User: The target is the Filamentation induced by cAMP protein Fic-like C-terminal domain-containing protein from Lachnospiraceae.

Target sequence: MKQIDKILEEILLRADEQDEHVTEYVKKLLNVMEYEVPYTSTVLMEKLGLKSKETFRKNYMNPAMQLQLVQMTIPEKPKSRNQRYIRR

Starting minibinder: SQESRREAIRIPKVMRLSNVVNAAVEVVEELLEEGITREQAEFLVAFLEATIASAKQLRDKFPESDPNYFLIEDLIEDLEEKIDDLFEAMNQ

Predicted complex (target, then binder):
Amino acid sequence: MKQIDKILEEILLRADEQDEHVTEYVKKLLNVMEYEVPYTSTVLMEKLGLKSKETFRKNYMNPAMQLQLVQMTIPEKPKSRNQRYIRR
Amino acid sequence: SQESRREAIRIPKVMRLSNVVNAAVEVVEELLEEGITREQAEFLVAFLEATIASAKQLRDKFPESDPNYFLIEDLIEDLEEKIDDLFEAMNQ
């Protein structure tokens, strides 16, 4: 993948693949969360078998919050060490 | 409800932006490891800068009290970091 046209094609193909998988990832996250129970990211990552905070945030939690299925307890401080996540 | 419809319109764009940014960062990181040409780096800088401009326009549609505002700011930071990496590679 060295030519410029192939670089752009690769970026768009990867983005399209993630668009297709976002519902699957969000469903997996919701399956480990009971409604109205606050969870830390550490506990949720453990339940999902994830080792990468980047993967958890980008593929699971951010999409779930963008869809308003999960909410932060302290939304005004997104990077708070006291942050919890609640399924709605 | 009206609130849900308004956010649904913005939410698909934020999800698409996130996926494009993450894919671009992955491709940039891989090319930097394999060895990037100056032509590739210049193209990617231009692409990432255009993406930052689009991200800022979308961010500004949200109030700072909305988590999407900060989610988009995180994406912009990721893009800016890769732009710095690309300039460093071109200056090597």

Reply: All structures and changes in binding here are predictions, not measurements.

User: Would M15R/N19L/F47H make the binder better? In its first helix, M15 packs on target V22, Q66 and L67, and N19 touches target A15 and Q18 and hydrogen-bonds to D19. In its second, F47 rests on target L8 and I11.

Reply: Probably not; predicted binding looks unchanged. R15 forms a salt bridge with target D19 as binder R16 loses its own, L19 packs on the same patch, and H47 only grazes target L8. Gains and losses may cancel, and the starting design remains the parent.

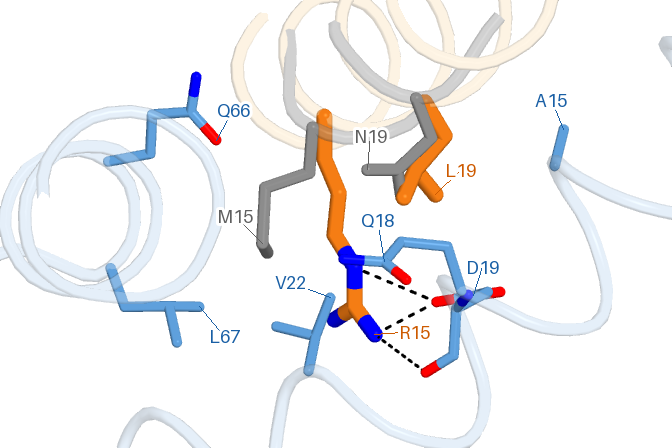
N19L and M15R beside target A15, Q18, D19 and V22, with old side chains gray, new ones orange and target residues blue. In every panel, a dashed line is a polar contact in that particular model; only those that persist from model to model count as bonds in the text.

User: Is M15S/R16Q/L71F expected to keep, gain or lose binding? Besides M15, it replaces R16, which pairs with target D16 and D19, and third-helix L71, which touches target N62.

Reply: It is likely to lose binding. No reliable bound structure emerges, so contacts cannot explain it, though shrinking M15 and neutralizing R16 plausibly sacrifice both packing and charge pairing.

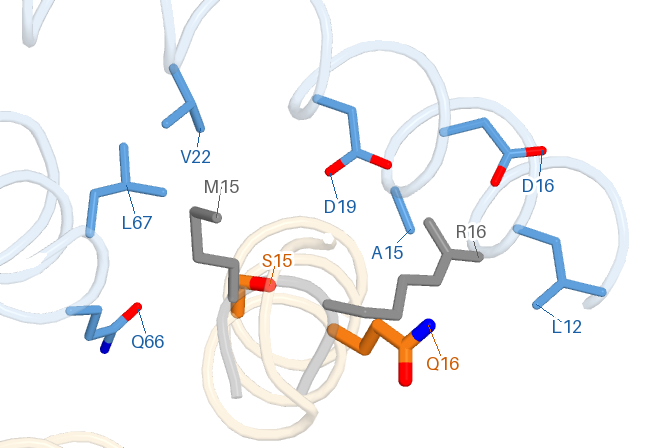
M15S and R16Q with target D16, D19, V22, Q66 and L67.

User: Does N19Q/G35A/Q40N cost us anything? N19 hydrogen-bonds to target D19, loop residue G35 has no stable contact, and second-helix Q40 packs on target I4 and I7 and bonds to the K2 backbone.

Reply: Yes, predicted binding drops. Q19 keeps the hydrogen bond and A35 stays uninvolved, but the shorter N40 reaches only target I7. That lost reach may contribute, as may the loss of binder R16's bridge to target D19.

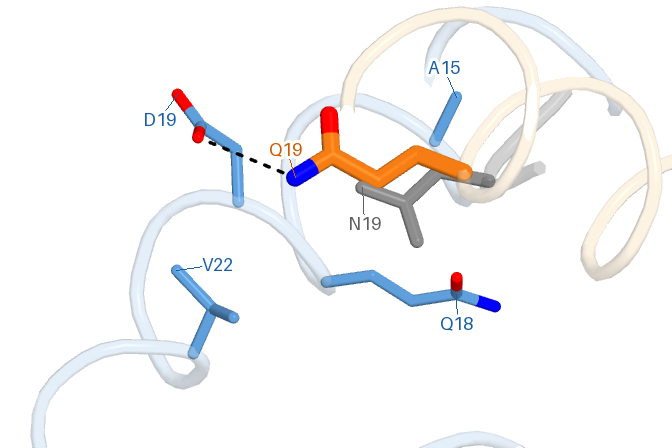
N19Q near target A15, Q18, D19 and V22.

User: Does M15R/N19L/P67V make a better or a worse binder? M15 and N19 lie around target V22 and D19, while P67, in the third helix, has no lasting target contact.

Reply: A far better binder, by prediction, and the new parent. R15 bonds to both the side chain and backbone of target D19, L19 packs on A15, Q18 and D19, and V67 meets target M65. Binder D74 also gains a hydrogen bond to target N62, and E77 a salt bridge to target K79. The same first two mutations were neutral alongside F47H, so valine may help seat the third helix, although leaving F47 in place could matter too.

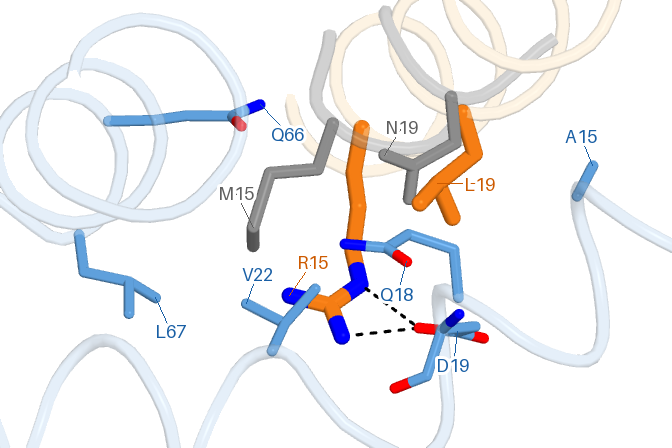
N19L and M15R with target A15, Q18, D19 and V22.

User: Is L19R/V67P/E77D harmful or helpful? The parent's L19 covers target A15, Q18 and D19, V67 touches target M65, and E77 pairs with target K79.

Reply: Very harmful, apparently: predicted binding falls sharply, with no dependable placement on the target. Removing two hydrophobic contacts and shortening an acidic side chain could each contribute.

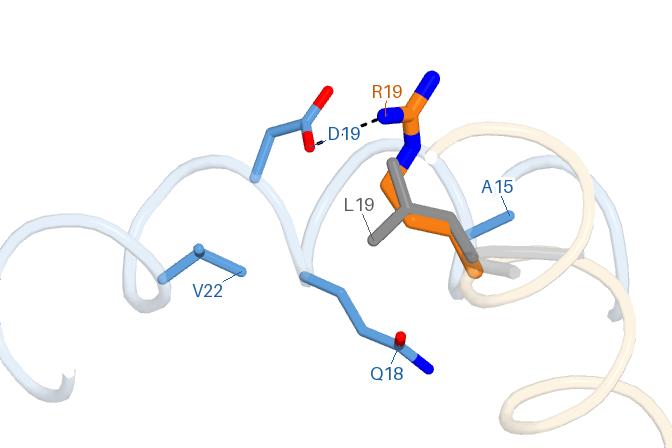
L19R beside target A15, Q18, D19 and V22.

User: Would R15Q/I36M/D74N improve the binder? R15 pairs with target D19, loop residue I36 brushes target M1, and D74 engages target R57 and N62.

Reply: Probably not; the prediction looks worse. Q15 and N74 only skim the target, M36 has no stable contact, and binder D78 loses its bridge to target R57. Neutral amides probably cannot replace the charge pairs on these two helices.

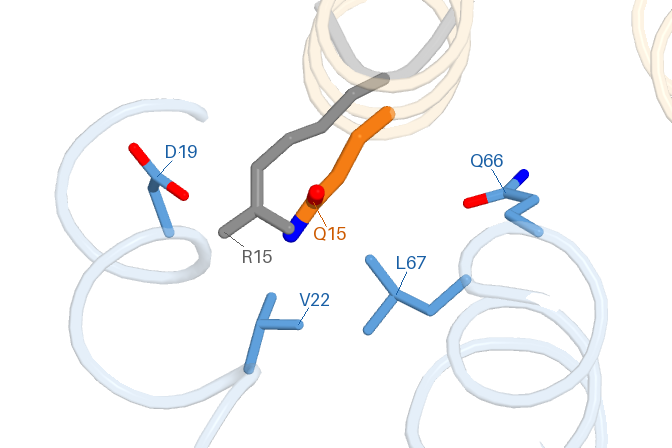
R15Q with target D19, V22, Q66 and L67.

User: Should R15K/A24V/L71I keep, gain or lose binding? R15 holds target D19 and V22, first-helix A24 sits on target I11, and L71 lies on target N62 and Q66.

Reply: It is predicted to lose binding. V24 and I71 retain their partners. K15 keeps the salt bridge but loses the backbone bond and the V22 contact, and binder R16 lets go of target D16. Arginine's broader, branched tip may offer more than charge alone.

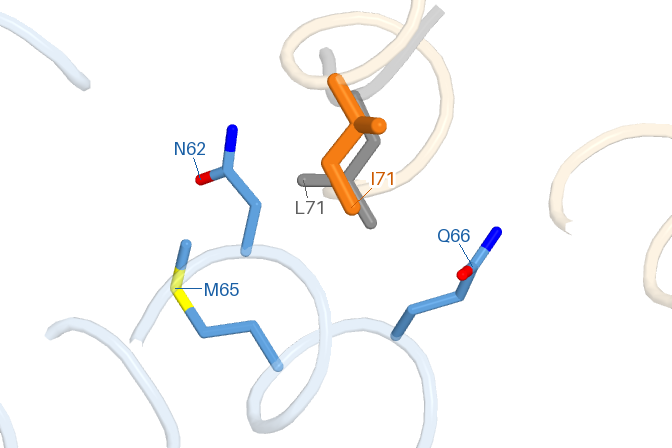
L71I beside target N62, M65 and Q66.

User: Is there a cost to R15E/L19I/V67A? R15 and L19 both meet target D19, and V67 rests on target M65.

Reply: Yes, a large predicted loss, and the complex cannot be modelled with confidence. Glutamate would put a negative charge beside target D19, so repulsion is a reasonable guess, but the other mutations may share the blame.

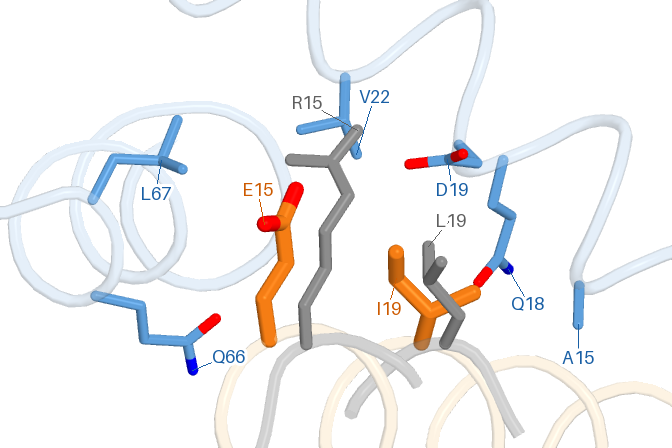
L19I and R15E near target A15, Q18, D19 and V22.

User: Is the binder better or worse with L19W/N22D/F43M? L19 covers the patch around target A15, first-helix N22 touches target K58, and second-helix F43 packs on target I4 and I7.

Reply: Much worse, as predicted binding goes. Locally it looks fine: W19 keeps its partners, D22 pairs with target K58, and M43 adds target L8. However, binder R15 loses both bonds to target D19. Bulky tryptophan may crowd its neighbor out of position.

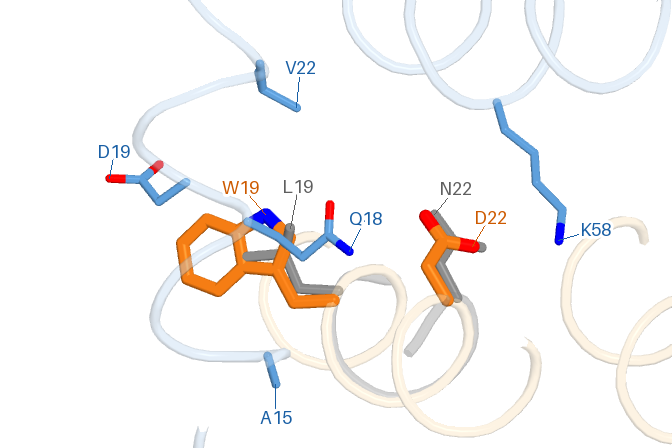
L19W and N22D with target A15, Q18, D19 and K58.

User: Does E29R/L31N/G35N harm or help? Late in the first helix, E29 sits near the like-charged target E54 and L31 packs on target I7; G35 grazes target M1.

Reply: Neither, apparently; predicted binding holds and the parent stays. R29 pairs with target E54 but approaches the positive K58, perhaps trading one repulsion for another. N31 keeps only faint contact with target I7, and N35 has no steady partner.

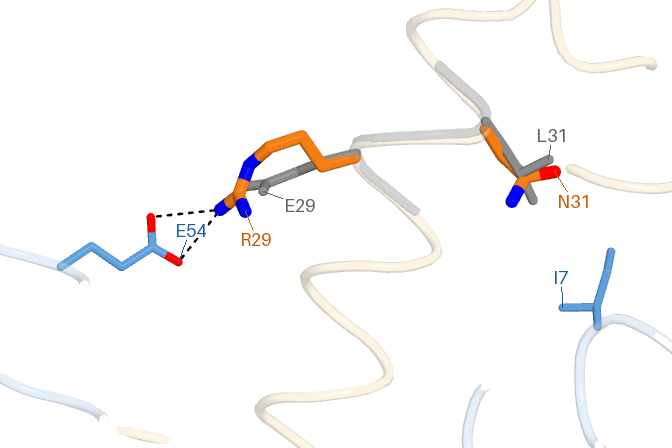
E29R and L31N beside target E54 and I7.

User: Would L19N/I36Y/F43E/E77G be an improvement? L19 packs around target A15, I36 brushes target M1, F43 covers target I4 and I7, and E77 bridges to target K79.

Reply: Probably not; computed binding weakens. N19 hydrogen-bonds to target D19, while binder R15 loses its backbone bond there. E43 touches only target I4, and neither Y36 nor G77 holds a contact. A charge against isoleucines and a helix-loosening glycine are both plausible liabilities.

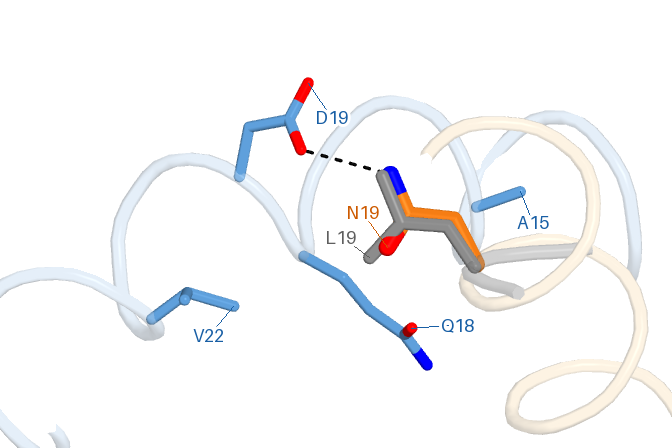
L19N with target A15, Q18, D19 and V22.

User: What is expected of E7Y/F43I/N68Q: binding kept, gained or lost? First-helix E7 has no stable contact in this parent, F43 packs on target I4 and I7, and third-helix N68 just reaches target Q66.

Reply: It is likely to gain binding, and becomes the parent. Y7 packs on and hydrogen-bonds to target Q68, I43 adds target Q3, and binder Q68 bonds to the backbone of target Q66. Longer side chains at 7 and 68 seem to span gaps, though no mutation can be credited alone.

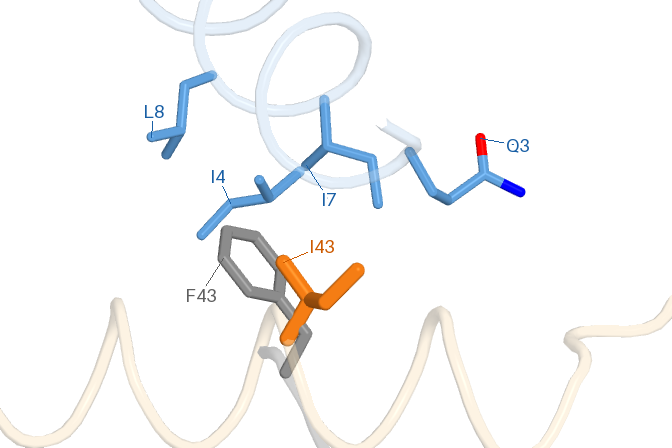
F43I near target Q3, I4, I7 and L8.

User: Do we give anything up with I11M/V27I/F47H? In the binder's first helix, I11 skims target Q66 and V27 packs on target I11 and R14; F47 covers target L8 and I11.

Reply: No, predicted binding improves, making this the parent. The backbone of M11 hydrogen-bonds to target Q66, I27 extends to target E10, and H47 keeps only L8. Flexible methionine may let the helix settle closer, while isoleucine fills more space. F47H may simply be tolerated.

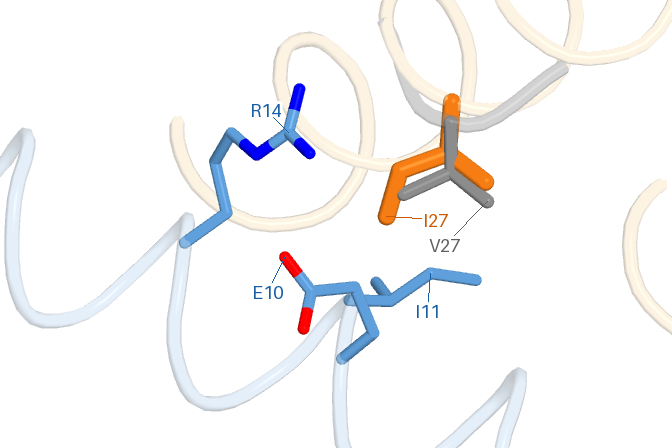
V27I with target E10, I11 and R14.

User: Does Y7W/R15K/E30Y/Q68Y leave a better or a worse binder? Y7 bonds to target Q68, R15 to target D19, first-helix E30 to target R14, and binder Q68 to target Q66.

Reply: A far worse one is predicted, with no trustworthy binding arrangement. Four polar contacts are disturbed together, and large rings may fit poorly in three of those places, but the cause is unresolved.

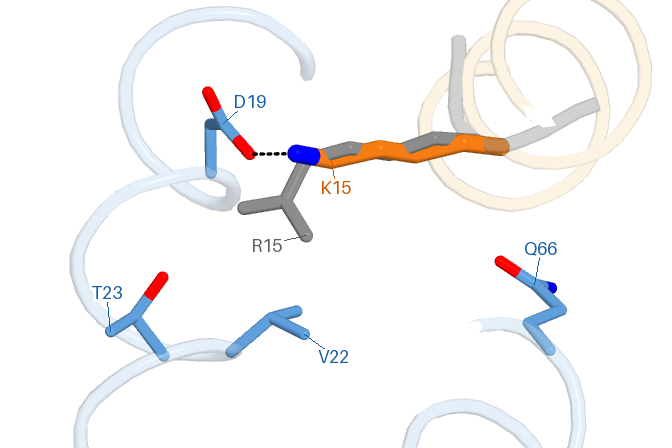
R15K beside target D19, V22, T23 and Q66.

User: Is M11I/L19R/Q68N helpful or harmful? Binder M11 and Q68 both hydrogen-bond to target Q66, and L19 lies on target A15, Q18 and D19.

Reply: Strongly harmful, according to the prediction. R19 gains a salt bridge to target D19, but I11 and N68 hardly reach Q66, and binder Y7 loses its bond to target Q68. The new charge pair seemingly cannot make up for those hydrogen bonds, and may itself be unwelcome beside two binder arginines.

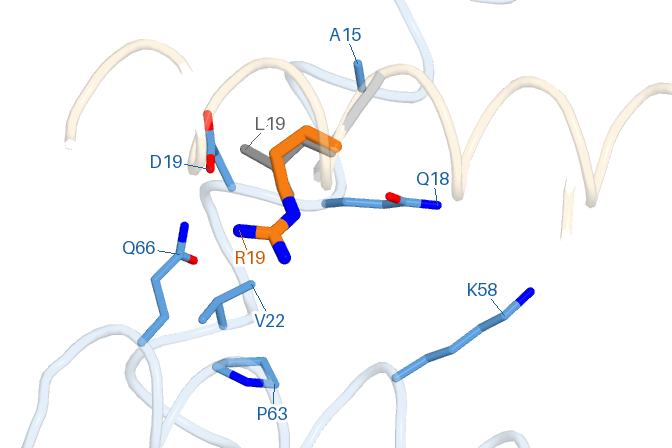
L19R with target A15, Q18, D19 and V22.

User: Would P12A/V28T/E33A/D84A make the binder better? The first three are in the first helix and D84 is in the third; none steadily touches the target.

Reply: Probably, yes; predicted binding rises, and it becomes the parent. The new residues also stay off the target, so direct contacts do not explain it. Alanine favors helices, especially in place of proline, and may steady the fold. Elsewhere, binder I43 regains target I7, and binder Q68 adds a hydrogen bond to target Q66.

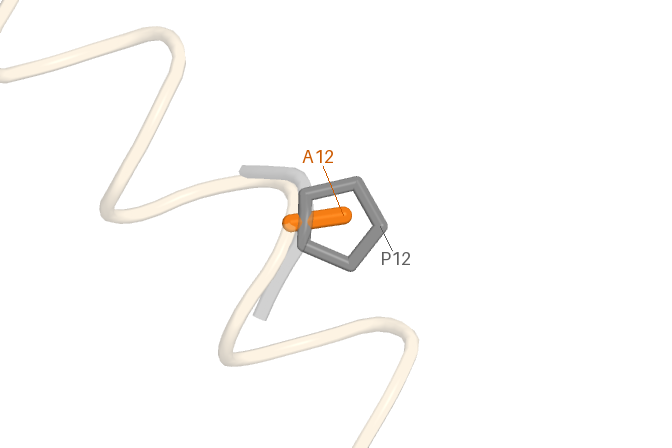
P12A, with no target residue close enough to show.

User: Is V25P/E39D/F70L/D78Q likely to keep, gain or lose binding? First-helix V25 grazes target K58, and second-helix E39 grazes target Q3. In the third helix, F70 packs on target P78, and D78 pairs with target R57 and K58.

Reply: It is expected to lose a great deal. L70 touches target P75 as well as P78, but Q78 gives up both salt bridges, and P25 and D39 have no stable contacts. The missing charge and a proline distorting the first helix are the likely problems.

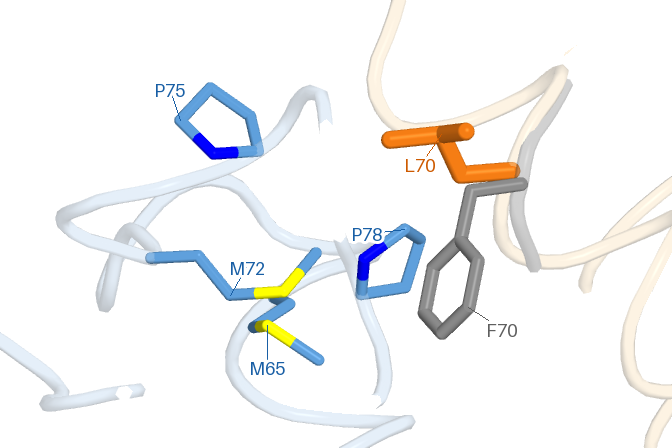
F70L near target M65, M72, P75 and P78.

User: Does M11S/V20M/F70Y cost any binding? M11 bonds through its backbone to target Q66 and packs on target Q68, first-helix V20 brushes target I11, L12 and A15, and F70 rests on target P78.

Reply: Yes, modelled binding declines. S11 adds a hydrogen bond to target Q66 but no longer packs on Q68, M20 contacts target L12, and Y70 keeps P78. Methionine's lost packing may matter, though the contacts give no clear explanation.

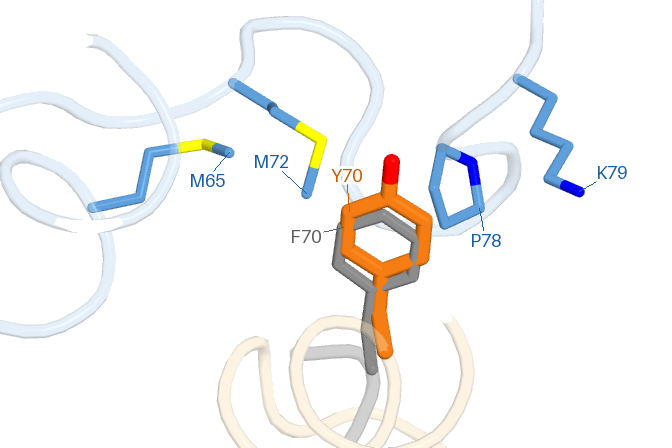
F70Y with target M65, M72, P78 and K79.

User: Which candidate is best overall?

Reply: The one carrying M15R/N19L/P67V, E7Y/F43I/N68Q, I11M/V27I/F47H and P12A/V28T/E33A/D84A. It is predicted to bind far better than the starting design, with a confidently modelled interface.

Final sequence: SQESRRYAIRMAKVRRLSLVVNAAVEITEELLAEGITREQAEILVAHLEATIASAKQLRDKFPESDVQYFLIEDLIEDLEEKIADLFEAMNQ

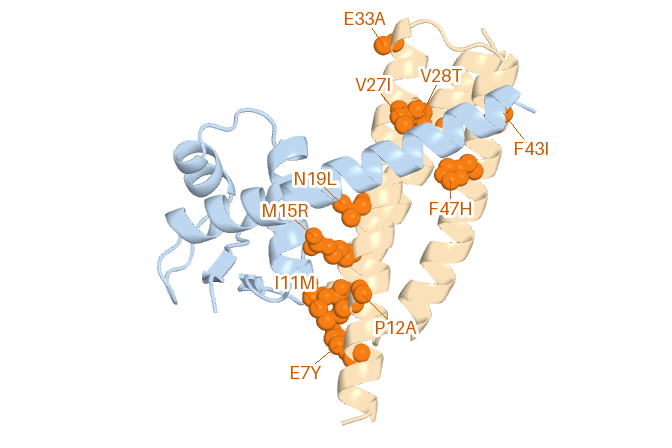
The final complex, with the target pale blue, the binder pale orange and side chains that differ from the start as orange spheres.

User: What does this target want from a binder?

Reply: The predictions favor a hydrophobic strip flanked by matched charges, though the mutations come in groups, so single preferences are inferences. The strip uses binder L19, A23, A24 and I27 against the target helix around I11 and A15, with I43 and L44 near target I7. In the third helix, V67 and L71 cover target M65, and F70 meets target P78.

For charge, they favor arginines at binder 15 and 16 facing target D19 and D16, glutamates at 26 and 30 facing target R14, and acids at 74, 77 and 78 facing target R57, K58 and K79. Binder Y7, M11 and Q68 supply packing and hydrogen bonds around target Q66 and Q68.

They argue against replacing R15, even with lysine, putting bulky or polar residues at 19, neutralizing D74 or D78, shortening residues 11 or 68, and placing proline within the helices. An extra salt bridge is not enough if neighboring contacts are lost.